# Substitutions in a minibinder against the molybdopterin synthase sulfur carrier subunit

The target was the molybdopterin synthase sulfur carrier subunit from Rhabditina.

Target sequence: MATPVEIRVRFFGKARELMACEETRATIPNTMSYQELKNLIFHELYIDLESIESACILAVDHTYLSDHSTVSLRPYSEVAIIPPLSGG

Starting binder sequence: MSKEELERALRSVRRYAKLLVNIRRHFPEYSYESQKELLKEILEDEGVPESAREKLLEELIEEIEELMKQ

Co-folded model of the target and the binder:
């Protein structure tokens, strides 16, 4: 079984606007698939971000995540939610 | 801001600059404007004084463009 860890979730661009904050903390399982992480982020923890899910890039500890990755999180790992800034 | 605080902030910002290189290589549609806005947000979050932000932003963009050539 995966162990819960507290992580830092950072919001950029449109995600920051929708959340009205720059960073939160969350406690989530320390190991999961990329799709499981997306589900937690966009459909459970931060549902205000659902509308931009398909456009967002996720990074863990400054590493781009591919959709085939297993995500490994450490205490206070940084999860960055980076939407493309469209409008230009 | 102390020298030590600035150096810590710059290390953090440069980790995001390297992330941006990887993002641009994988997502060619990630715009130059999006890159600038992300870097501005990171500089602000790390507490870089406003007076230094434009110069550092320019330096970071140049660094990213050099890495993209490799």
């Amino acid at each position: 079984m995966a162990t819960p860890v507290e992580i830092r979730v950072r919001f950029f661009g449109k995600a920051r606007e929708l959340m009205a904050c720059e960073e939160t903390r969350a406690t989530i399982p320390n190991t999961m698939s990329y799709q499981e992480l997306k589900n937690l982020i966009f459909h459970e923890l931060y549902i205000d971000l659902e509308s931009i899910e398909s456009a967002c890039i996720l990074a863990v500890d400054h590493t781009y995540l591919s959709d085939h990755s297993t995500v490994s999180l450490r205490p206070y790992s940084e999860v960055a939610i980076i939407p493309p800034l469209s409008g230009g | 801001m102390s020298k030590e605080e600035l150096e810590r902030a710059l290390r953090s910002v440069r980790r995001y600059a390297k992330l941006l290189v990887n993002i641009r290589r994988h997502f060619p549609e990630y715009s130059y404007e999006s890159q600038k806005e992300l870097l501005k947000e990171i500089l602000e979050d790390e507490g870089v004084p406003e007076s230094a932000r434009e110069k550092l932003l320019e330096e970071l963009i140049e660094e990213i463009e050099e890495l993209m050539k490799q």

All structures described here are computed models of target and binder, and all binding outcomes are predictions drawn from them, not measurements.

## The first helix and the start of the second

Trial 1 changed tyrosine 16 to asparagine and isoleucine 23 to aspartate in the binder's first helix. With both engineered in, the binder was predicted to be a far looser partner for the target. Tyr16 had hydrogen-bonded to target Arg10 and Glu78 while lying against Phe12 and His62, and Ile23 had rested on target Ile57. The variant could not be placed reliably. Losing an aromatic ring and putting a charge beside a hydrocarbon side chain were both plausible causes, which this trial could not separate. The starting design remained the parent sequence.

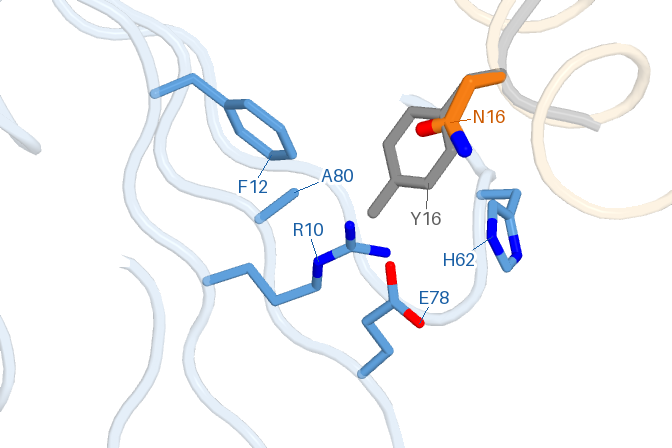
Tyrosine 16 (gray) to asparagine (orange), with the variant laid onto the earlier pose and target Arg10, Phe12, His62, Glu78 and Ala80 in blue. Only one of the repeated predictions is pictured each time, with dashes for its possible hydrogen bonds; the text follows the consensus of the predictions, so the two can differ.

Trial 2 changed leucine 19 to isoleucine. Taken alone, this variant was expected to bind much less tightly than the parent sequence. Leu19, on the first helix, had nestled against target Ala59, His62, Thr63 and Tyr64, whereas isoleucine gave no dependable binding arrangement. Because the two side chains are equal in size, the site probably depended on leucine's shape, which branches farther from the backbone. Leucine was retained.

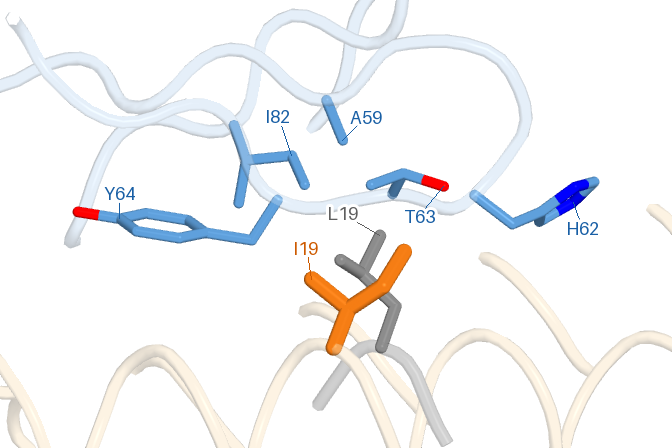
Leucine 19 to isoleucine, shown with target Ala59, His62, Thr63, Tyr64 and Ile82.

Trial 3 changed glutamate 33 to aspartate. The predicted consequence was roughly preserved binding. Neither residue made lasting contact with the target from this position early in the second helix, which likely explained why a shorter side chain of the same charge mattered little. The parent sequence was left unchanged.

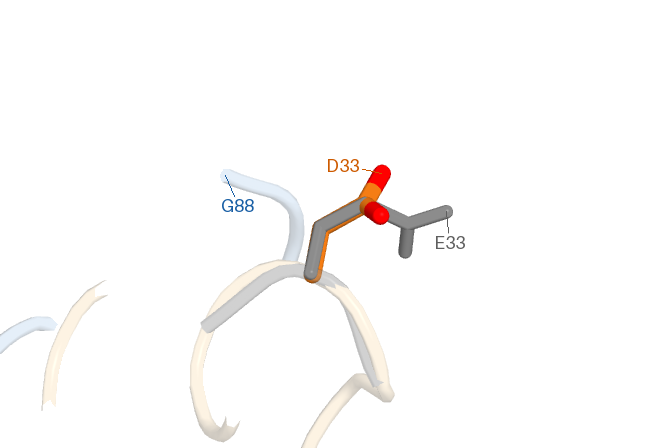
Glutamate 33 to aspartate, shown with target Gly88.

Trial 4 changed histidine 26 to lysine. The prediction was that, if tested, it would come out ahead of the parent sequence. Both residues lay against target Tyr64 from the end of the first helix, so the contacts did not explain the gain, although lysine's flexible methylene chain may have suited the aromatic ring. Lys26 was carried forward.

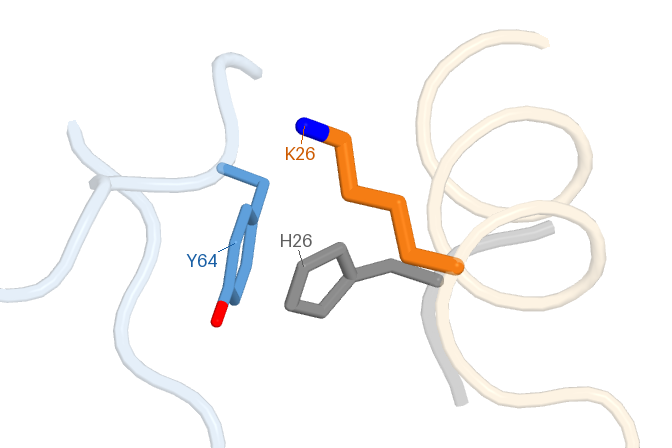
Histidine 26 to lysine, beside target Tyr64.

## The far end of the second helix

Trial 5 changed glutamate 41 to arginine and aspartate 45 to glycine. In simulations of the complex, this variant was predicted to bind far less favorably than the parent sequence. Glu41 had leaned on target Phe12 and Arg16 and hydrogen-bonded to the Gly13 backbone, while Asp45 had formed salt bridges with target Arg10 and Arg16. No trustworthy placement emerged for the variant. Removing acids opposite a basic patch probably spoiled the charge match, and glycine may also have loosened the helix. Neither substitution was kept.

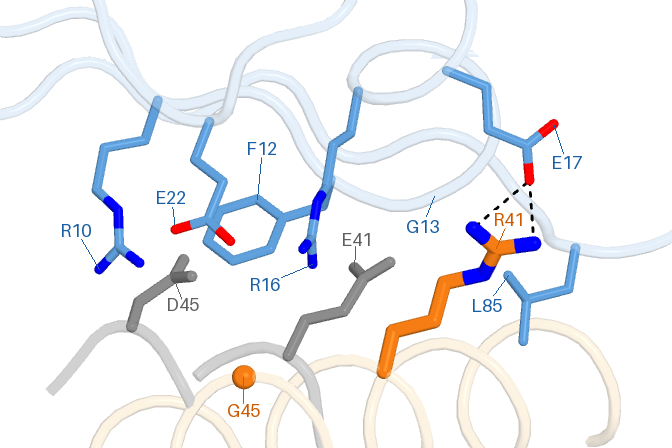
Glutamate 41 to arginine and aspartate 45 to glycine, with target residues including Arg10, Phe12, Gly13 and Arg16.

Trial 6 changed glutamate 46 to glutamine. The predictions suggested much poorer binding to the target. The salt bridge from binder Glu46 to target Arg10 gave way to a glancing contact. Glutamine has nearly the shape of glutamate, so the negative charge itself appeared to be what mattered, and Glu46 stayed.

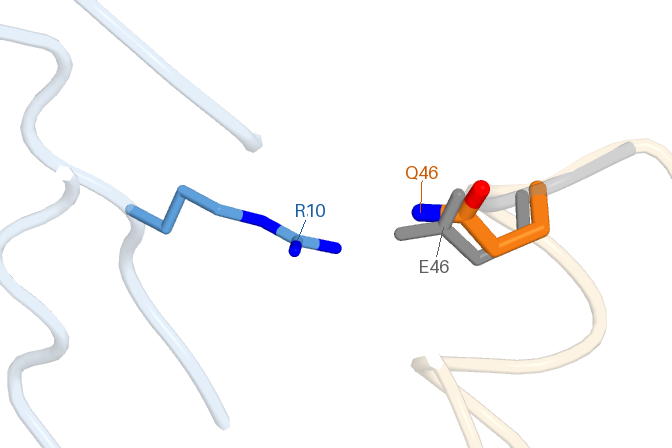
Glutamate 46 to glutamine, shown with target Arg10.

Trial 7 changed isoleucine 42 to valine. Engineering this into the binder was predicted to give the target a tighter partner. Valine, smaller by a methylene group, still rested on target Phe12. Elsewhere, binder Ser34 recovered a hydrogen bond to the target Leu85 backbone that the starting design had shown, while binder Tyr16 lost packing against target Glu78 and Ala80. The smaller side chain may have let the helix settle differently, but these mixed changes gave no clear explanation. Val42 joined the parent sequence.

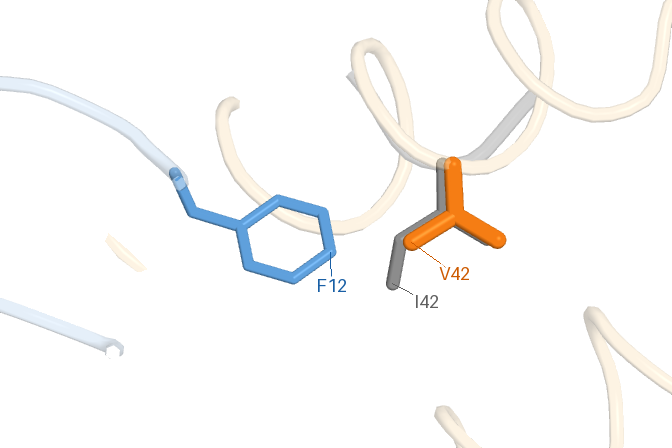
Isoleucine 42 to valine, beside target Phe12.

## The loop and its flanking helices

Trial 8 changed phenylalanine 27 to leucine in the loop and leucine 38 to methionine in the second helix. Taken together, they gave a variant expected to bind less tightly than the parent sequence. Phe27 had touched target Ile57 and Tyr64, but leucine reached only Ile57. Met38 kept the contacts with target Phe12 and Ile82. Binder Tyr30 lost target Ile82, while binder Glu41 gained a salt bridge to target Arg16 and binder Asp45 met target Glu22. Thinner packing around the loop may have outweighed these additions, although neither substitution was isolated. Both were dropped.

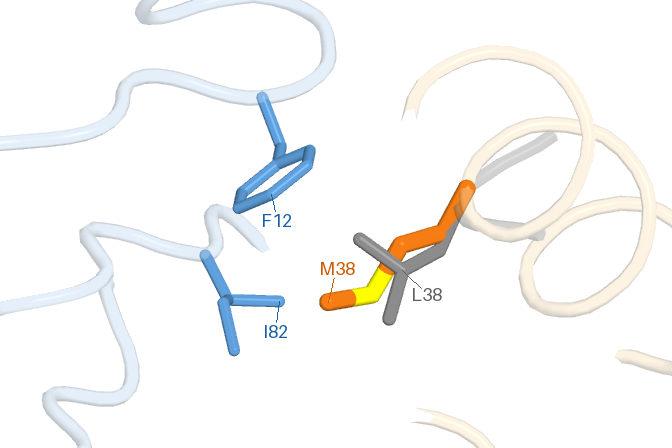
Leucine 38 to methionine, shown with target Phe12 and Ile82.

Trial 9 changed arginine 15 to phenylalanine and glutamate 33 to tyrosine. The computed consequence was greatly weakened binding. In the parent sequence, Arg15 on the first helix lay against target His62, and Glu33 by now touched target Leu85. The variant sat differently on the target, with Phe15 against target Phe12, His62, Ala80 and Ile82, and Tyr33 without a stable partner. The new ring at position 15 may have competed for surface that other binder residues normally covered. The pair was discarded.

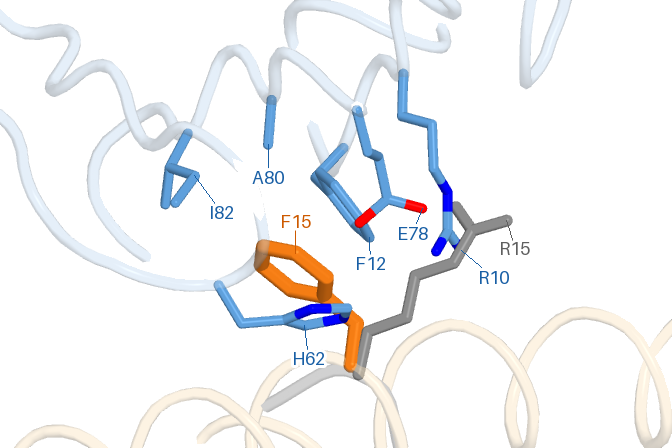
Arginine 15 to phenylalanine, with the old binder laid onto the new pose and target residues including Phe12, His62, Ala80 and Ile82.

Trial 10 changed arginine 15 to threonine. If tested, this variant would be expected to come out far behind the parent sequence. Threonine still touched target His62, so the contacts did not account for so large a loss. Arginine's length or charge may have mattered, since both replacements tried here lacked them. Arg15 was retained.

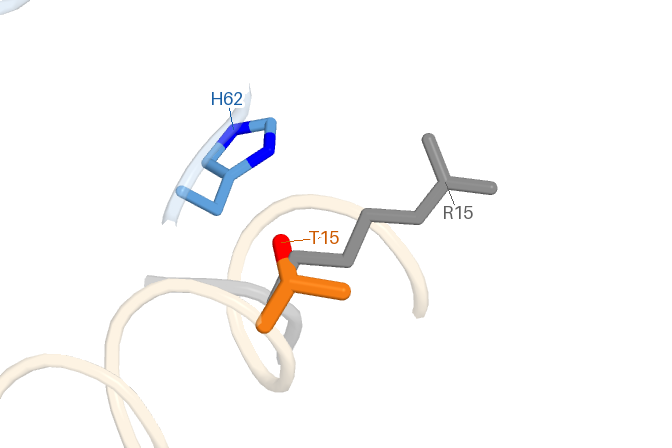
Arginine 15 to threonine, beside target His62.

Trial 11 changed glutamate 41 to arginine, this time alone. In the simulated complex, the variant was predicted to bind far less favorably than the parent sequence. Arg41 still lay against target Phe12 and Arg16, but it lacked the hydrogen bond to the Gly13 backbone and brought a positive charge close to Arg16. Binder Ser34 also lost its hydrogen bond to target Leu85. Charge repulsion was a likely cause and may have contributed in trial 5 as well. The substitution was not adopted.

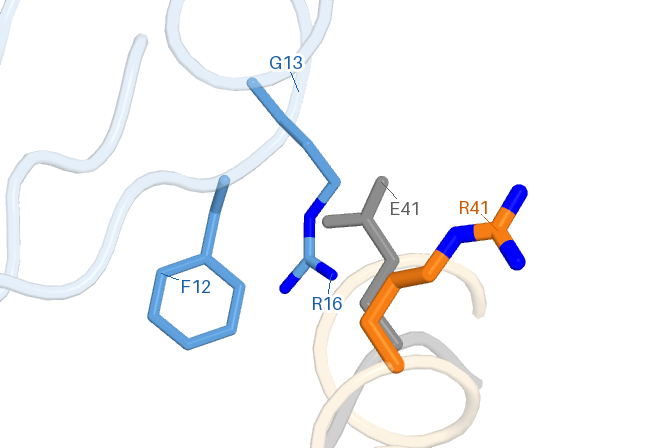
Glutamate 41 to arginine, shown with target Phe12, Gly13 and Arg16.

Trial 12 changed lysine 26 to glutamate and serine 34 to glutamine. Modeling suggested poorer binding to the target. Glu26 stayed against target Tyr64, and Gln34 touched target Leu85 without making serine's hydrogen bond to its backbone. Binder Tyr16 gained contact with target Ala80, whereas binder Tyr30 parted from target Ile82. The charge reversal, the longer side chain at position 34 or both could have been responsible, and neither was kept.

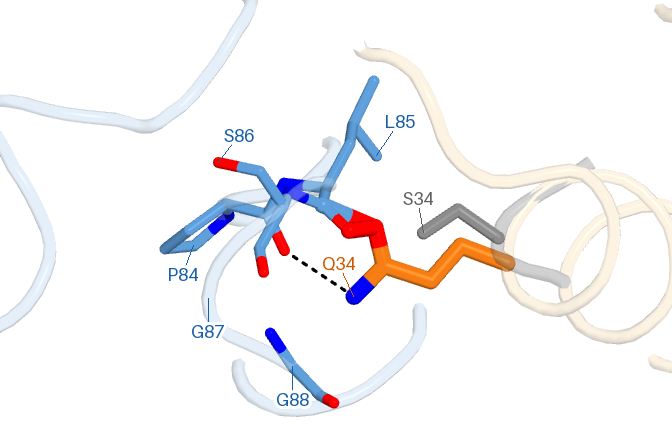
Serine 34 to glutamine, shown with the target's tail from Pro84 to Gly88.

Trial 13 changed leucine 19 to tyrosine. With this substitution built in, the binder was predicted to be a much looser partner. Leucine had fitted against target Ala59, His62, Thr63 and Tyr64, but the tyrosine variant's position on the target was uncertain. Together with trial 2, this suggested a closely fitted site that accepted neither different branching nor a bulky ring. Leu19 again remained.

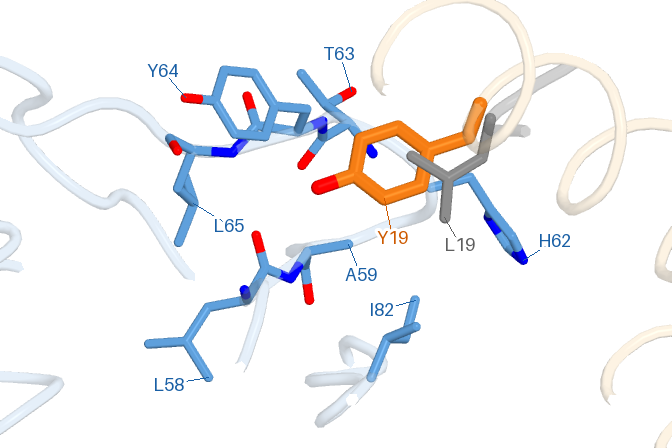
Leucine 19 to tyrosine, with the variant laid onto the earlier pose and target residues including Ala59, His62, Thr63 and Tyr64.

Trial 14 changed aspartate 45 to serine. On its own, this was predicted to make the binder hold the target less tightly than the parent sequence did. The salt bridges to target Arg10 and Arg16 were reduced to a hydrogen bond with Arg10. Binder Glu41 and Glu44 paired with Arg16 instead, but Glu44 also came near the like-charged target Glu22. Binder Tyr30 lost target Ile82, and binder Ser34 lost its hydrogen bond to target Leu85. Neighboring acids apparently could not fully replace one that reached both arginines, and Asp45 was kept.

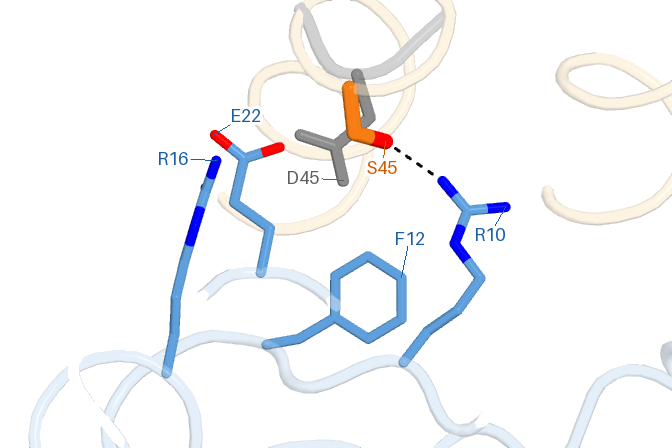
Aspartate 45 to serine, shown with target Arg10, Phe12, Arg16 and Glu22.

## The target's aromatic residues and the binder's third helix

Trial 15 changed phenylalanine 27 to histidine and leucine 43 to isoleucine. The variant was predicted to come out ahead of the parent sequence if tested. His27 preserved the loop's packing against target Ile57 and Tyr64 and added a hydrogen bond to Tyr64. Position 43, in the second helix, had no persistent target contact before or after. Binder Tyr16 gained target Ala80 and binder Ile23 gained target Tyr64, although binder Ser34 lost its hydrogen bond to target Leu85. A ring able both to pack and to hydrogen-bond was an attractive explanation, but an indirect effect of Ile43 could not be excluded. Both were carried forward.

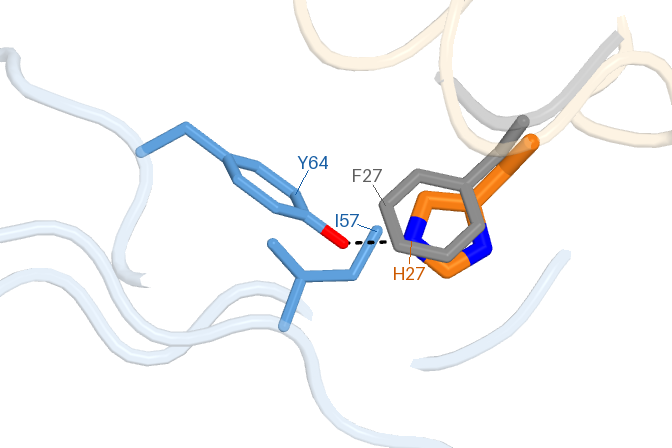
Phenylalanine 27 to histidine, shown with target Ile57 and Tyr64.

Trial 16 changed asparagine 22 to valine. In simulations with the target, this variant was predicted to bind more favorably than the parent sequence. Asn22, on the first helix, had only grazed target Tyr64, whereas valine packed against it. A compact nonpolar side chain probably covered the ring better than an amide that preferred water. Val22 entered the parent sequence.

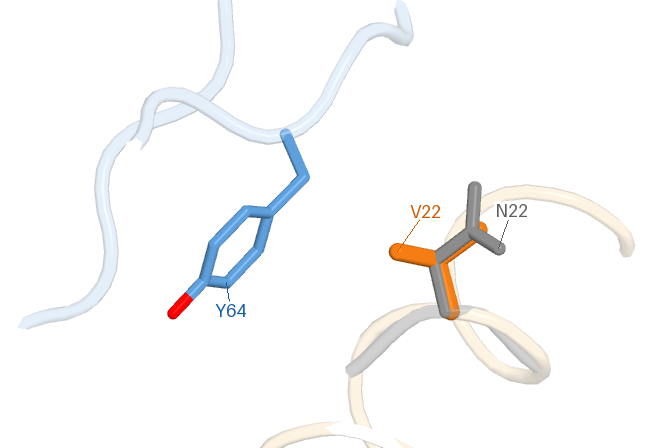
Asparagine 22 to valine, beside target Tyr64.

Trial 17 changed leucine 38 to isoleucine and lysine 69 to alanine. The predicted consequence was weakened binding. Leu38 had spanned target Phe12 and Ile82, while isoleucine reached only Phe12. Position 69, in the third helix, made no regular contact with the target in either form. The lost Ile82 contact was the more direct explanation, though the substitutions were not separated. Neither was adopted.

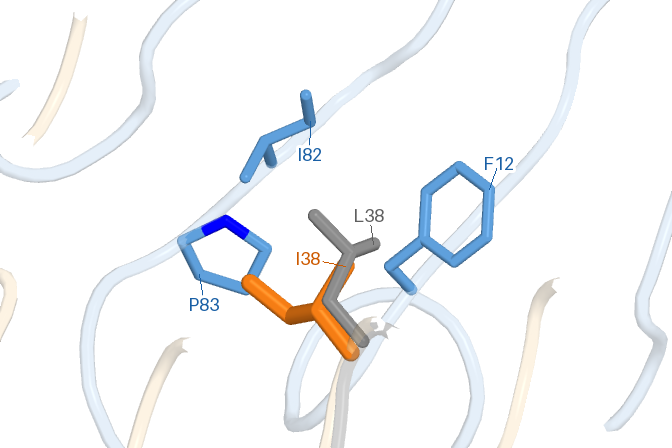
Leucine 38 to isoleucine, shown with target Phe12, Ile82 and Pro83.

Trial 18 changed tyrosine 16 to asparagine, now without a second substitution. Put to a test, it would be expected to fall far behind the parent sequence. Tyr16 had lain against target Phe12, His62, Glu78 and Ala80 and hydrogen-bonded to Glu78. As in trial 1, no reliable complex was obtained, showing that this substitution sufficed to disrupt the model. Asparagine was presumably too short to fill the space or reach Glu78. Tyr16 stayed.

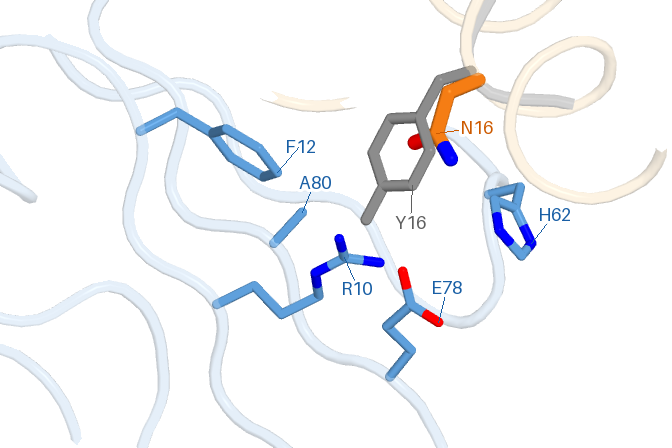
Tyrosine 16 to asparagine, with the variant laid onto the earlier pose beside target Arg10, Phe12, His62, Glu78 and Ala80.

Trial 19 changed alanine 52 to lysine. The calculations suggested essentially unchanged binding. Neither residue engaged the target consistently from this third-helix position, where there was probably room for a long, charged side chain. The parent sequence was retained.

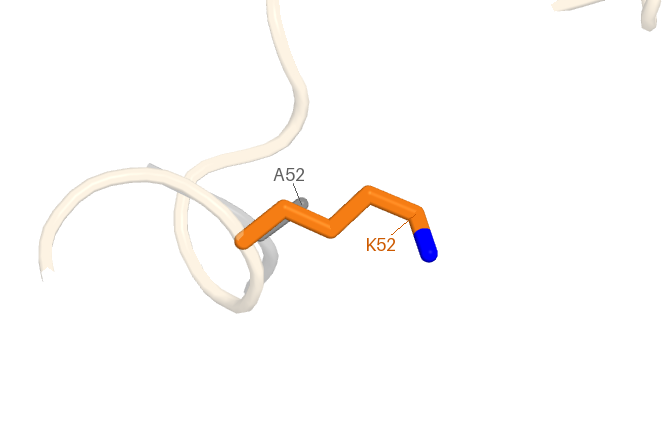
Alanine 52 to lysine, with no target residue near enough to be drawn.

## The interface as a whole

The best design was the one from trial 16, which was predicted to bind far better than the start and had a confidently modeled interface. It combined asparagine 22 to valine, histidine 26 to lysine, phenylalanine 27 to histidine, isoleucine 42 to valine and leucine 43 to isoleucine.

Final binder sequence: MSKEELERALRSVRRYAKLLVVIRRKHPEYSYESQKELLKEVIEDEGVPESAREKLLEELIEEIEELMKQ

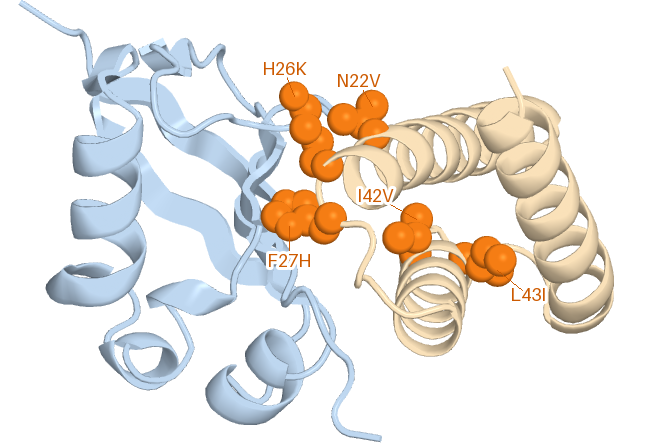
The whole final complex, with the target in pale blue, the binder in pale orange and the side chains that differ from the start as orange spheres.

On the binder's first helix, the predictions favored arginine at 15 against target His62, tyrosine at 16 reaching target Phe12 and Glu78, and leucine at 19 against target Ala59, His62 and Tyr64. Around target Tyr64 and Ile57, they favored nonpolar binder residues at 22 and 23, lysine at 26 and a ring at 27, where histidine was tried only alongside Ile43. Binder Tyr30 and Leu38 covered target Ile82, and Leu38 and the compact Val42 covered target Phe12. Opposite target Arg10 and Arg16, the preference was for acids at binder positions 41, 45 and 46.

The predictions argued against neutralizing or reversing those acids, shortening Tyr16, replacing Arg15, or altering the branching or bulk of Leu19. Less directly, paired substitutions cautioned against giving up the ring at 27 or leucine at 38, and against combining an acid at 26 with a longer side chain at 34.